Nanobody variants against a DUF4286 domain-containing protein

Target, a DUF4286 domain-containing protein from Xanthomonadaceae: MSVVYEVNLAVDREIAVEYRDWLIAHVQEMLTLPGFTGARLMETVPDQADAAETVFCTQYELVDQAALDEYLRVHSARMRADGLSRFGDRFRSSRRVLRDLDRY

Starting nanobody (VHH), numbered sequentially along the chain rather than by an antibody scheme: EVQLLESGGGLVQPGGSLRLSCAASGFTFRLYIMSWVRQAPGKGPEWVSAIFGLSGKTDYADSVKGRFTISRDNSKNTLYLQMNSLRAEDTAVYYCAKGYGAAQIGRLYRGQGTLVTVSS

In silico complex, binder last:
Amino acid sequence: MSVVYEVNLAVDREIAVEYRDWLIAHVQEMLTLPGFTGARLMETVPDQADAAETVFCTQYELVDQAALDEYLRVHSARMRADGLSRFGDRFRSSRRVLRDLDRY
Amino acid sequence: EVQLLESGGGLVQPGGSLRLSCAASGFTFRLYIMSWVRQAPGKGPEWVSAIFGLSGKTDYADSVKGRFTISRDNSKNTLYLQMNSLRAEDTAVYYCAKGYGAAQIGRLYRGQGTLVTVSS
């Protein structure tokens, strides 16, 4: 059963353009990893017109849970370190795993 | 509007060389992995090669490794494929594709293609 690995990235407004460019390239690299079958890159629509953060949402499709477990075990530390080394504490991230129940 | 336009195909003898080009527009080319995909008559699509946008890292299918060289010029939004030591089995329509084709071959936006025929 396919799973979706969702990453939400709250980024200081001042670096949002630079971060988005890096994130586009980062998503492309993630898609080269075993078991990754697709991705969506989205921006959260803010509740406030002048929000201090821009929030990006990446959703990676993986072929199954085992592929995600392998990513987390083998690759995730290196992939997470890339963003930390470049941007330090100017972003916050959260993650969840989703599975389709149905599609309408 | 994303547009990919391939060129440089033609008829060549076995052992010969061709260089394919792909003009890209409608997206920030330098940020994307770009791929070459080919489709021989009567066969499904086959991933050939990919090149990363910023790092320039390259990857090749085993069938072309050592004979084909992918490259890009980000200042001209252009992707290239240098094909050397061509063989009859390299005959196919070659497509430029936006993204990493090895895992997602049927999902990628691709151009109209350019025909390469390798024949005596």

All structures and binding outcomes here come from prediction, not measurement.

1. I33T lowers predicted affinity relative to the starting design, which remains the parent, the best design so far and the basis of the next mutant. In the parent, I33 of CDR1 packs against target Q28, whereas the mutant cannot be placed on the target with confidence. Threonine keeps the branched shape of isoleucine but is smaller and more polar, so lost nonpolar packing is a likely cause.

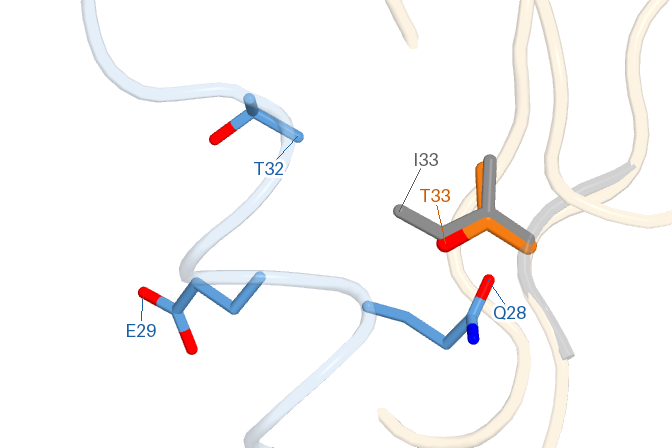
I33T laid onto the parent's pose, with the old side chain in gray, the new one in orange and target Q28, E29 and T32 in blue. These views use one predicted model apiece and draw its polar contacts as dashes; some don't hold up in repeat predictions, and the text doesn't count them.

2. Y100S leaves predicted affinity about the same, and the parent is kept. The ring of Y100 in CDR3 rests on target T32, while serine only grazes target Q28, L31 and T32. Since removing the ring costs so little, its contact probably contributes only modestly in this background.

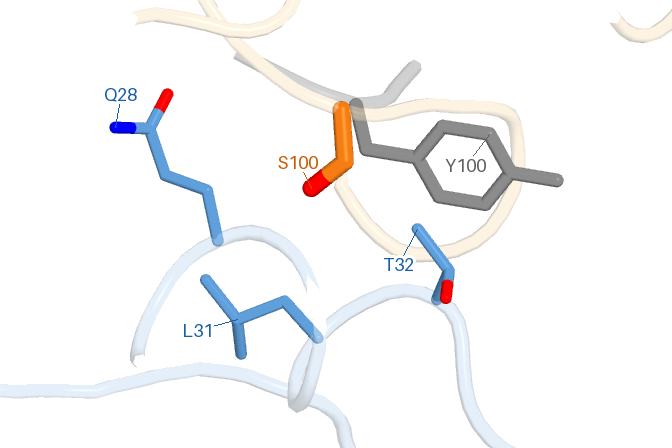
Y100S beside target Q28, L31 and T32.

3. With Y32N/I33H/F52Y, predicted affinity decreases. In the parent, Y32 lies against target I24 and Q28, I33 against target Q28, and F52 of CDR2 against target E29 and T32. The mutant has no reliable modelled position. Each substitution adds polarity to a surface that packs on a target helix, which may explain the decrease, but their separate effects cannot be told apart here.

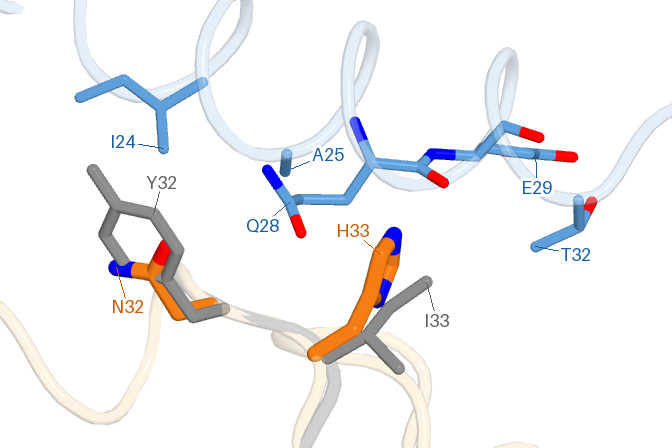
I33H and Y32N superimposed on the parent's pose, with target I24, A25, Q28, E29 and T32.

4. Y32N alone gives lower predicted affinity than the parent. The tyrosine covers target I24 and Q28, and with asparagine in its place the model finds no convincing arrangement of the complex. A short amide probably cannot replace the broad face of a ring against the target's isoleucine. This substitution is harmful by itself, although that does not clear the other two in mutant 3.

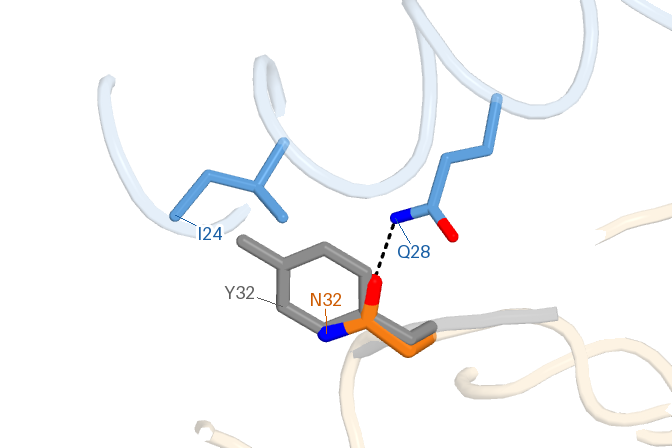
Y32N beside target I24 and Q28.

5. Predicted affinity decreases with L31V/I33L/L54F. The parent's L31 in CDR1 contacts target D21 and I24, its I33 contacts target Q28, and its L54 in CDR2 sits on target A25. All three positions stay hydrophobic, yet the mutant's placement is uncertain. Shape may therefore matter as well as hydrophobicity: valine shortens the reach, leucine moves a branch point and phenylalanine adds bulk. No one substitution can be blamed from this result.

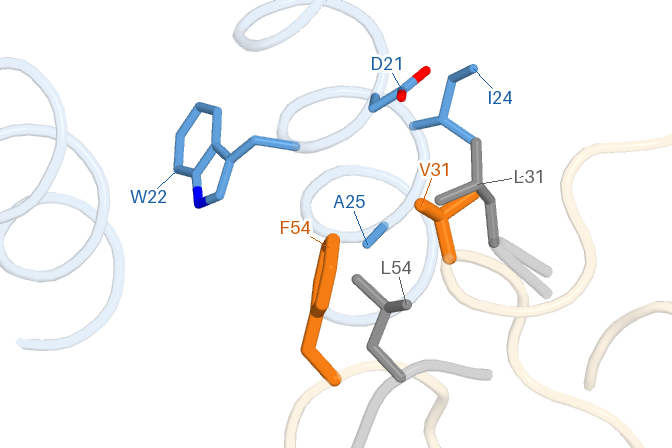
L31V and L54F with target D21, W22, I24 and A25.

6. I33L on its own lowers predicted affinity. The parent's packing against target Q28 gives way to a complex that cannot be modelled with confidence. Leucine has the same volume as isoleucine but branches one carbon farther from the backbone, which suggests that the site is sensitive to exact shape. This substitution could account for at least part of the decrease in mutant 5.

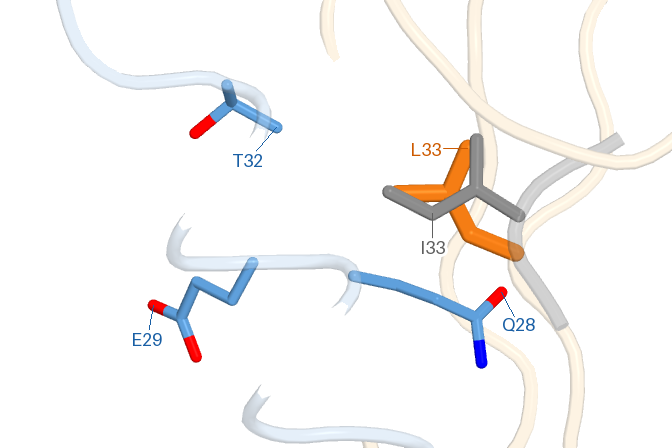
I33L next to target Q28, E29 and T32.

7. For L31I/I33P/Q104N, predicted affinity is lower than the parent's. The substitutions alter the CDR1 side chains that meet target D21, I24 and Q28, and shorten Q104 of CDR3, which lies against target T37. No dependable pose emerges to show what replaces those contacts. Proline removes a backbone NH and restricts the loop, making it a plausible cause, but it is not tested alone.

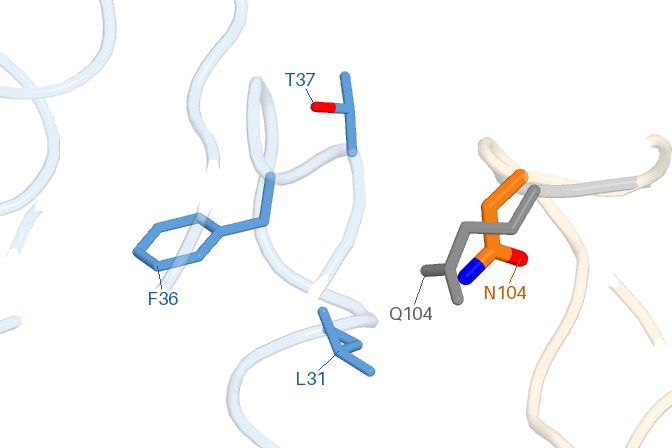
Q104N overlaid on the parent's pose, with target L31, F36 and T37.

8. Y100W increases predicted affinity, and this mutant becomes the parent. Tryptophan rests on target T32 just as tyrosine does, so the contacts show no new partner to explain the gain. The larger indole may cover the threonine and its surroundings more fully. Together with the neutral result for serine, this suggests a tolerant position where a large ring can help but is not required.

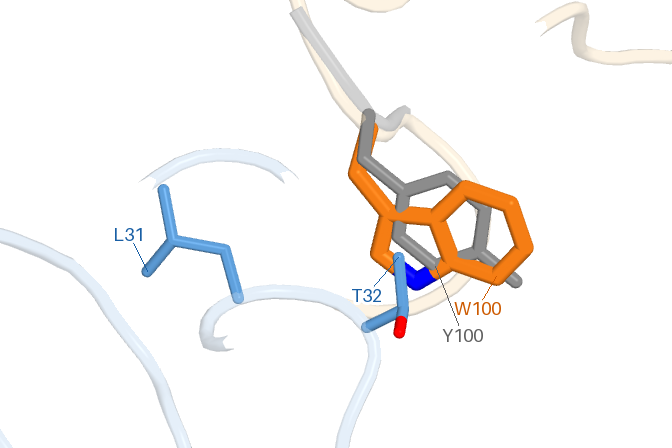
Y100W beside target L31 and T32.

9. With L31F/I33M/Q104N, predicted affinity is far lower than that of the new parent. The replaced side chains contact target D21, I24, Q28 and T37 in the starting model, and the mutant has no trustworthy pose to compare. A bulky ring at binder position 31 and a flexible, unbranched chain at 33 may fit the helix poorly. The shorter amide at 104 could also contribute.

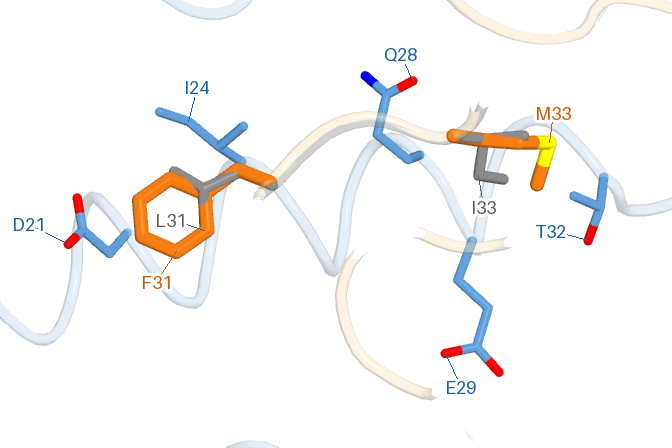
L31F and I33M laid onto the parent's pose, with target D21, I24, Q28, E29 and T32.

10. I33Q sharply decreases predicted affinity. Without the isoleucine that lies against target Q28, the nanobody is no longer confidently docked. Glutamine could in principle form a hydrogen bond with that residue, but nothing here supports one. Threonine, leucine and glutamine each fall short as single substitutions, so binder position 33 appears to prefer a side chain that is both nonpolar and branched next to the backbone.

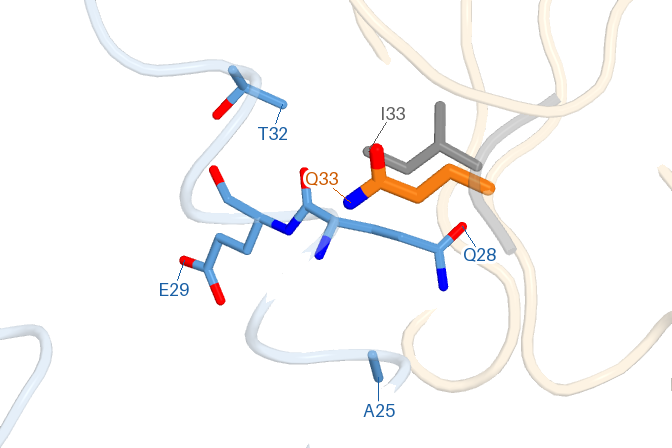
I33Q with target A25, Q28, E29 and T32.

11. L31N/I33L/Q104T has much lower predicted affinity than the parent. Its position on the target is unresolved, so only the old contacts can guide interpretation. Asparagine puts a polar group where leucine meets target D21 and I24, and threonine shortens the side chain that reaches target T37 in the starting model. I33L is already unfavorable alone in the starting design, and the share of the other two substitutions is unknown.

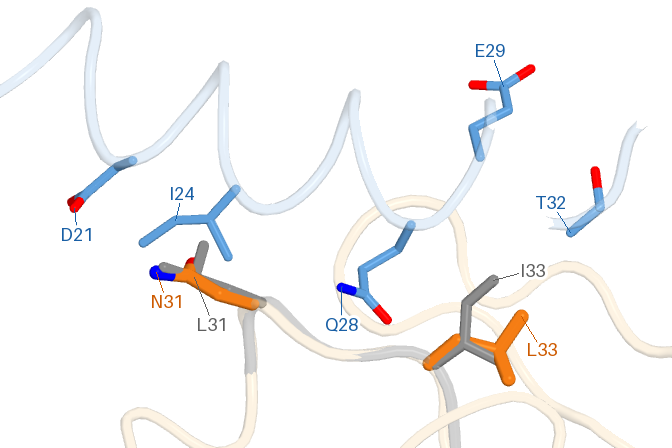
L31N and I33L superimposed on the parent's pose, with target D21, I24, Q28, E29 and T32.

12. Predicted affinity increases with K57R/W100Y/A103K, and all three substitutions pass into the new parent. In CDR2, K57 has no consistent partner, whereas R57 forms a salt bridge with target E29. In CDR3, A103 only brushes target F36, whereas K103 donates hydrogen bonds to the backbone of target L31 and L33. Here the target helix gives way to a loop, a setting where exposed carbonyls often suit a lysine's ammonium group. Binder position 100 returns to tyrosine and stays against target T32, and the backbone of binder L31 and I33 gains hydrogen bonds to target Q28. Since tryptophan is preferred to tyrosine in mutant 8, the gain probably comes from R57, K103 or both, but neither is isolated.

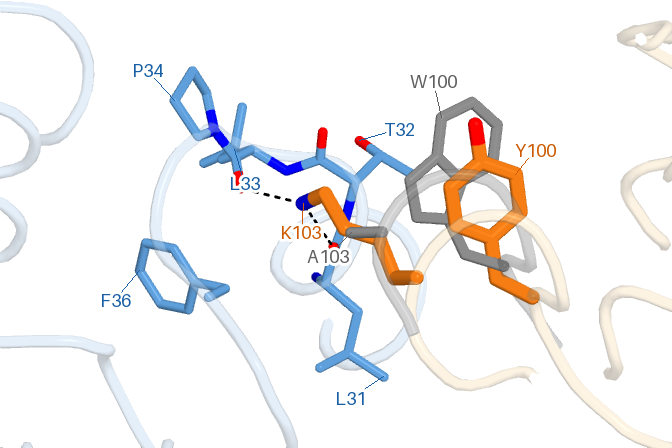
A103K and W100Y with target L31, T32, L33, P34 and F36.

13. L31Y makes predicted affinity far lower. In the parent, this leucine packs against target D21 and I24 while its backbone forms a hydrogen bond with target Q28. The tyrosine mutant yields no credible pose. A longer, rigid side chain may not fit this space, and displacing CDR1 could also cost the backbone interaction.

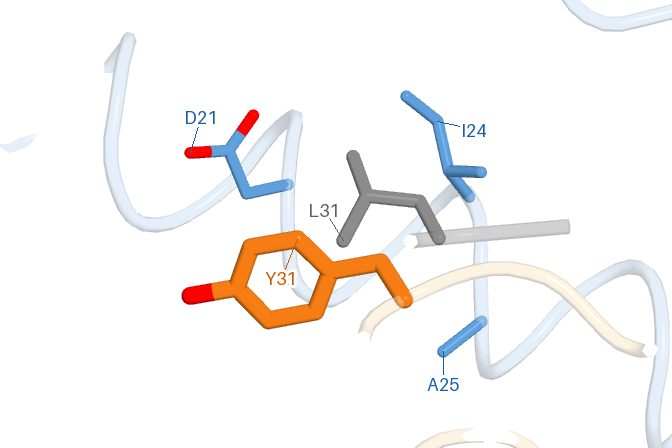
Binder L31Y next to target D21, I24 and A25.

14. With L31H, predicted affinity again decreases steeply. The model cannot settle on a complex, so neither the packing on target D21 and I24 nor the backbone bond to target Q28 can be confirmed. Histidine is smaller than tyrosine and could pair with an aspartate, yet it also fares badly. Both results suggest that the site suits an aliphatic side chain better than a flat ring bearing polar atoms.

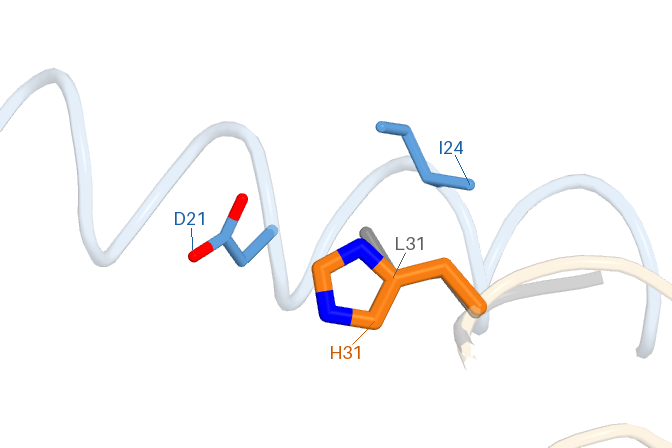
Binder L31H next to target D21 and I24.

15. R57Y lowers predicted affinity, so the parent keeps its arginine. The salt bridge to target E29 disappears, and tyrosine finds no lasting contact in its place. Binder F52 also loses its packing against that glutamate. A long, positively charged hydrogen-bond donor seems to serve this part of the helix better than a neutral ring, although the comparison does not test arginine against the original lysine.

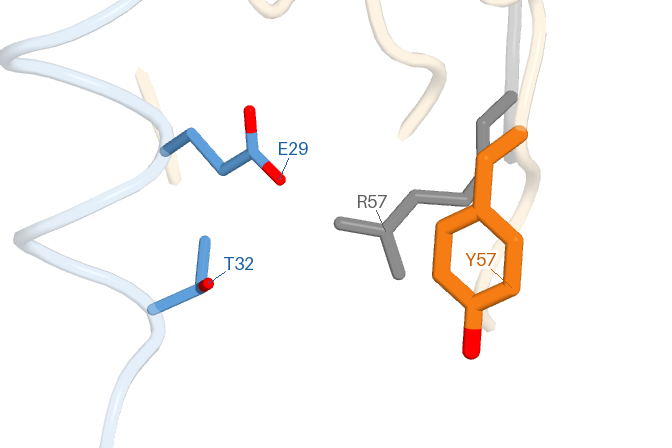
R57Y beside target E29 and T32.

16. For Y32F, predicted affinity is lower. Phenylalanine packs against target I24 and Q28 as tyrosine does, so the contacts do not explain the difference. The missing hydroxyl may matter for solvation or for the conformation of CDR1. Taken with Y32N, the result suggests that both the ring and its hydroxyl are useful.

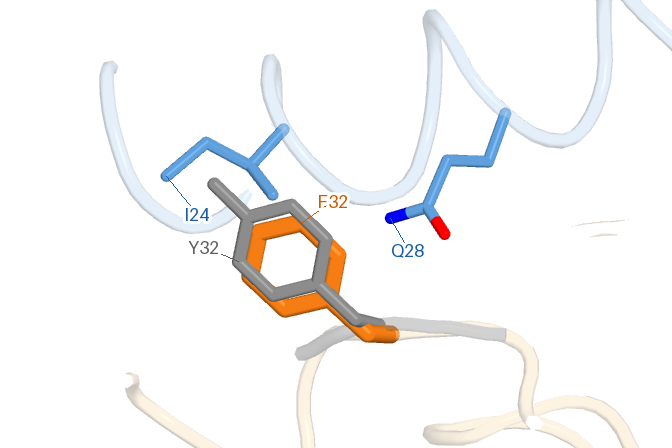
Y32F with target I24 and Q28.

17. F52L gives higher predicted affinity and is carried forward. Phenylalanine lies against target E29 and T32, while the smaller leucine keeps only the E29 contact. Binder R57 exchanges its salt bridge with target E29 for a hydrogen bond to target T32, and binder Q104 gains packing against target L31. Removing the ring may give the arginine access to the threonine and let the loops settle differently. The salt bridge is evidently dispensable in this modelled arrangement.

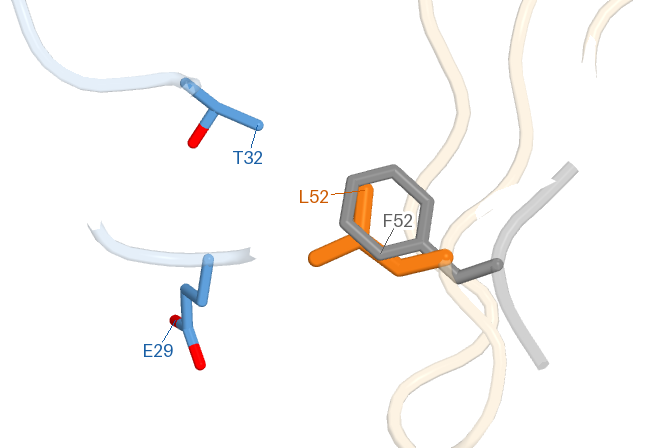
F52L beside target E29 and T32.

The best design overall is mutant 17: EVQLLESGGGLVQPGGSLRLSCAASGFTFRLYIMSWVRQAPGKGPEWVSAILGLSGRTDYADSVKGRFTISRDNSKNTLYLQMNSLRAEDTAVYYCAKGYGAKQIGRLYRGQGTLVTVSS

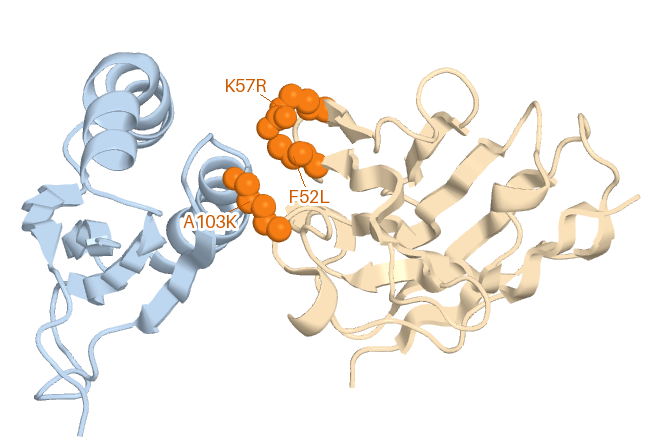
The whole final complex, with the target in pale blue, the nanobody in pale orange and the side chains that differ from the start as orange spheres.

This design differs from the start by F52L/K57R/A103K, since Y100W is reversed in mutant 12. Its predicted affinity is far higher than that of the starting design, and its interface is modelled with moderate confidence. The starting contacts of binder R107, with the backbone of target T37 and the side chain of target E61, are absent from the final model.

The predictions favor a binder that follows the target helix from D21 to T32, with CDR1 as the least tolerant part of the interface. Binder L31 packs against target D21 and I24, binder Y32 against target I24 and Q28, and binder I33 against target Q28, which also forms hydrogen bonds with the CDR1 backbone. Leucine, tyrosine and isoleucine at these positions are preferred to every replacement tried. The salt bridge from binder R30 to target D21 and the packing of binder L54 on target A25 are present in both the starting and final models, but neither position is tested alone.

Toward the end of the helix and in the following loop, the predictions favor moderate bulk and long hydrogen-bond donors. On the binder, that means leucine over phenylalanine at 52, arginine at 57 within reach of target E29 or T32, and lysine at 103 facing the backbone of target L31, L33 and F36, although the lysine's own contribution is not isolated. Binder position 100 accepts serine, tyrosine or tryptophan, with tryptophan favored in the starting background and untested in the final one. Binder Q104 ends up against target L31 and is varied only alongside CDR1 substitutions, so its preference remains open. The binder changes that the predictions argue against are polar rings at 31, loss of the ring or hydroxyl at 32, tyrosine at 57, and even conservative replacements of I33.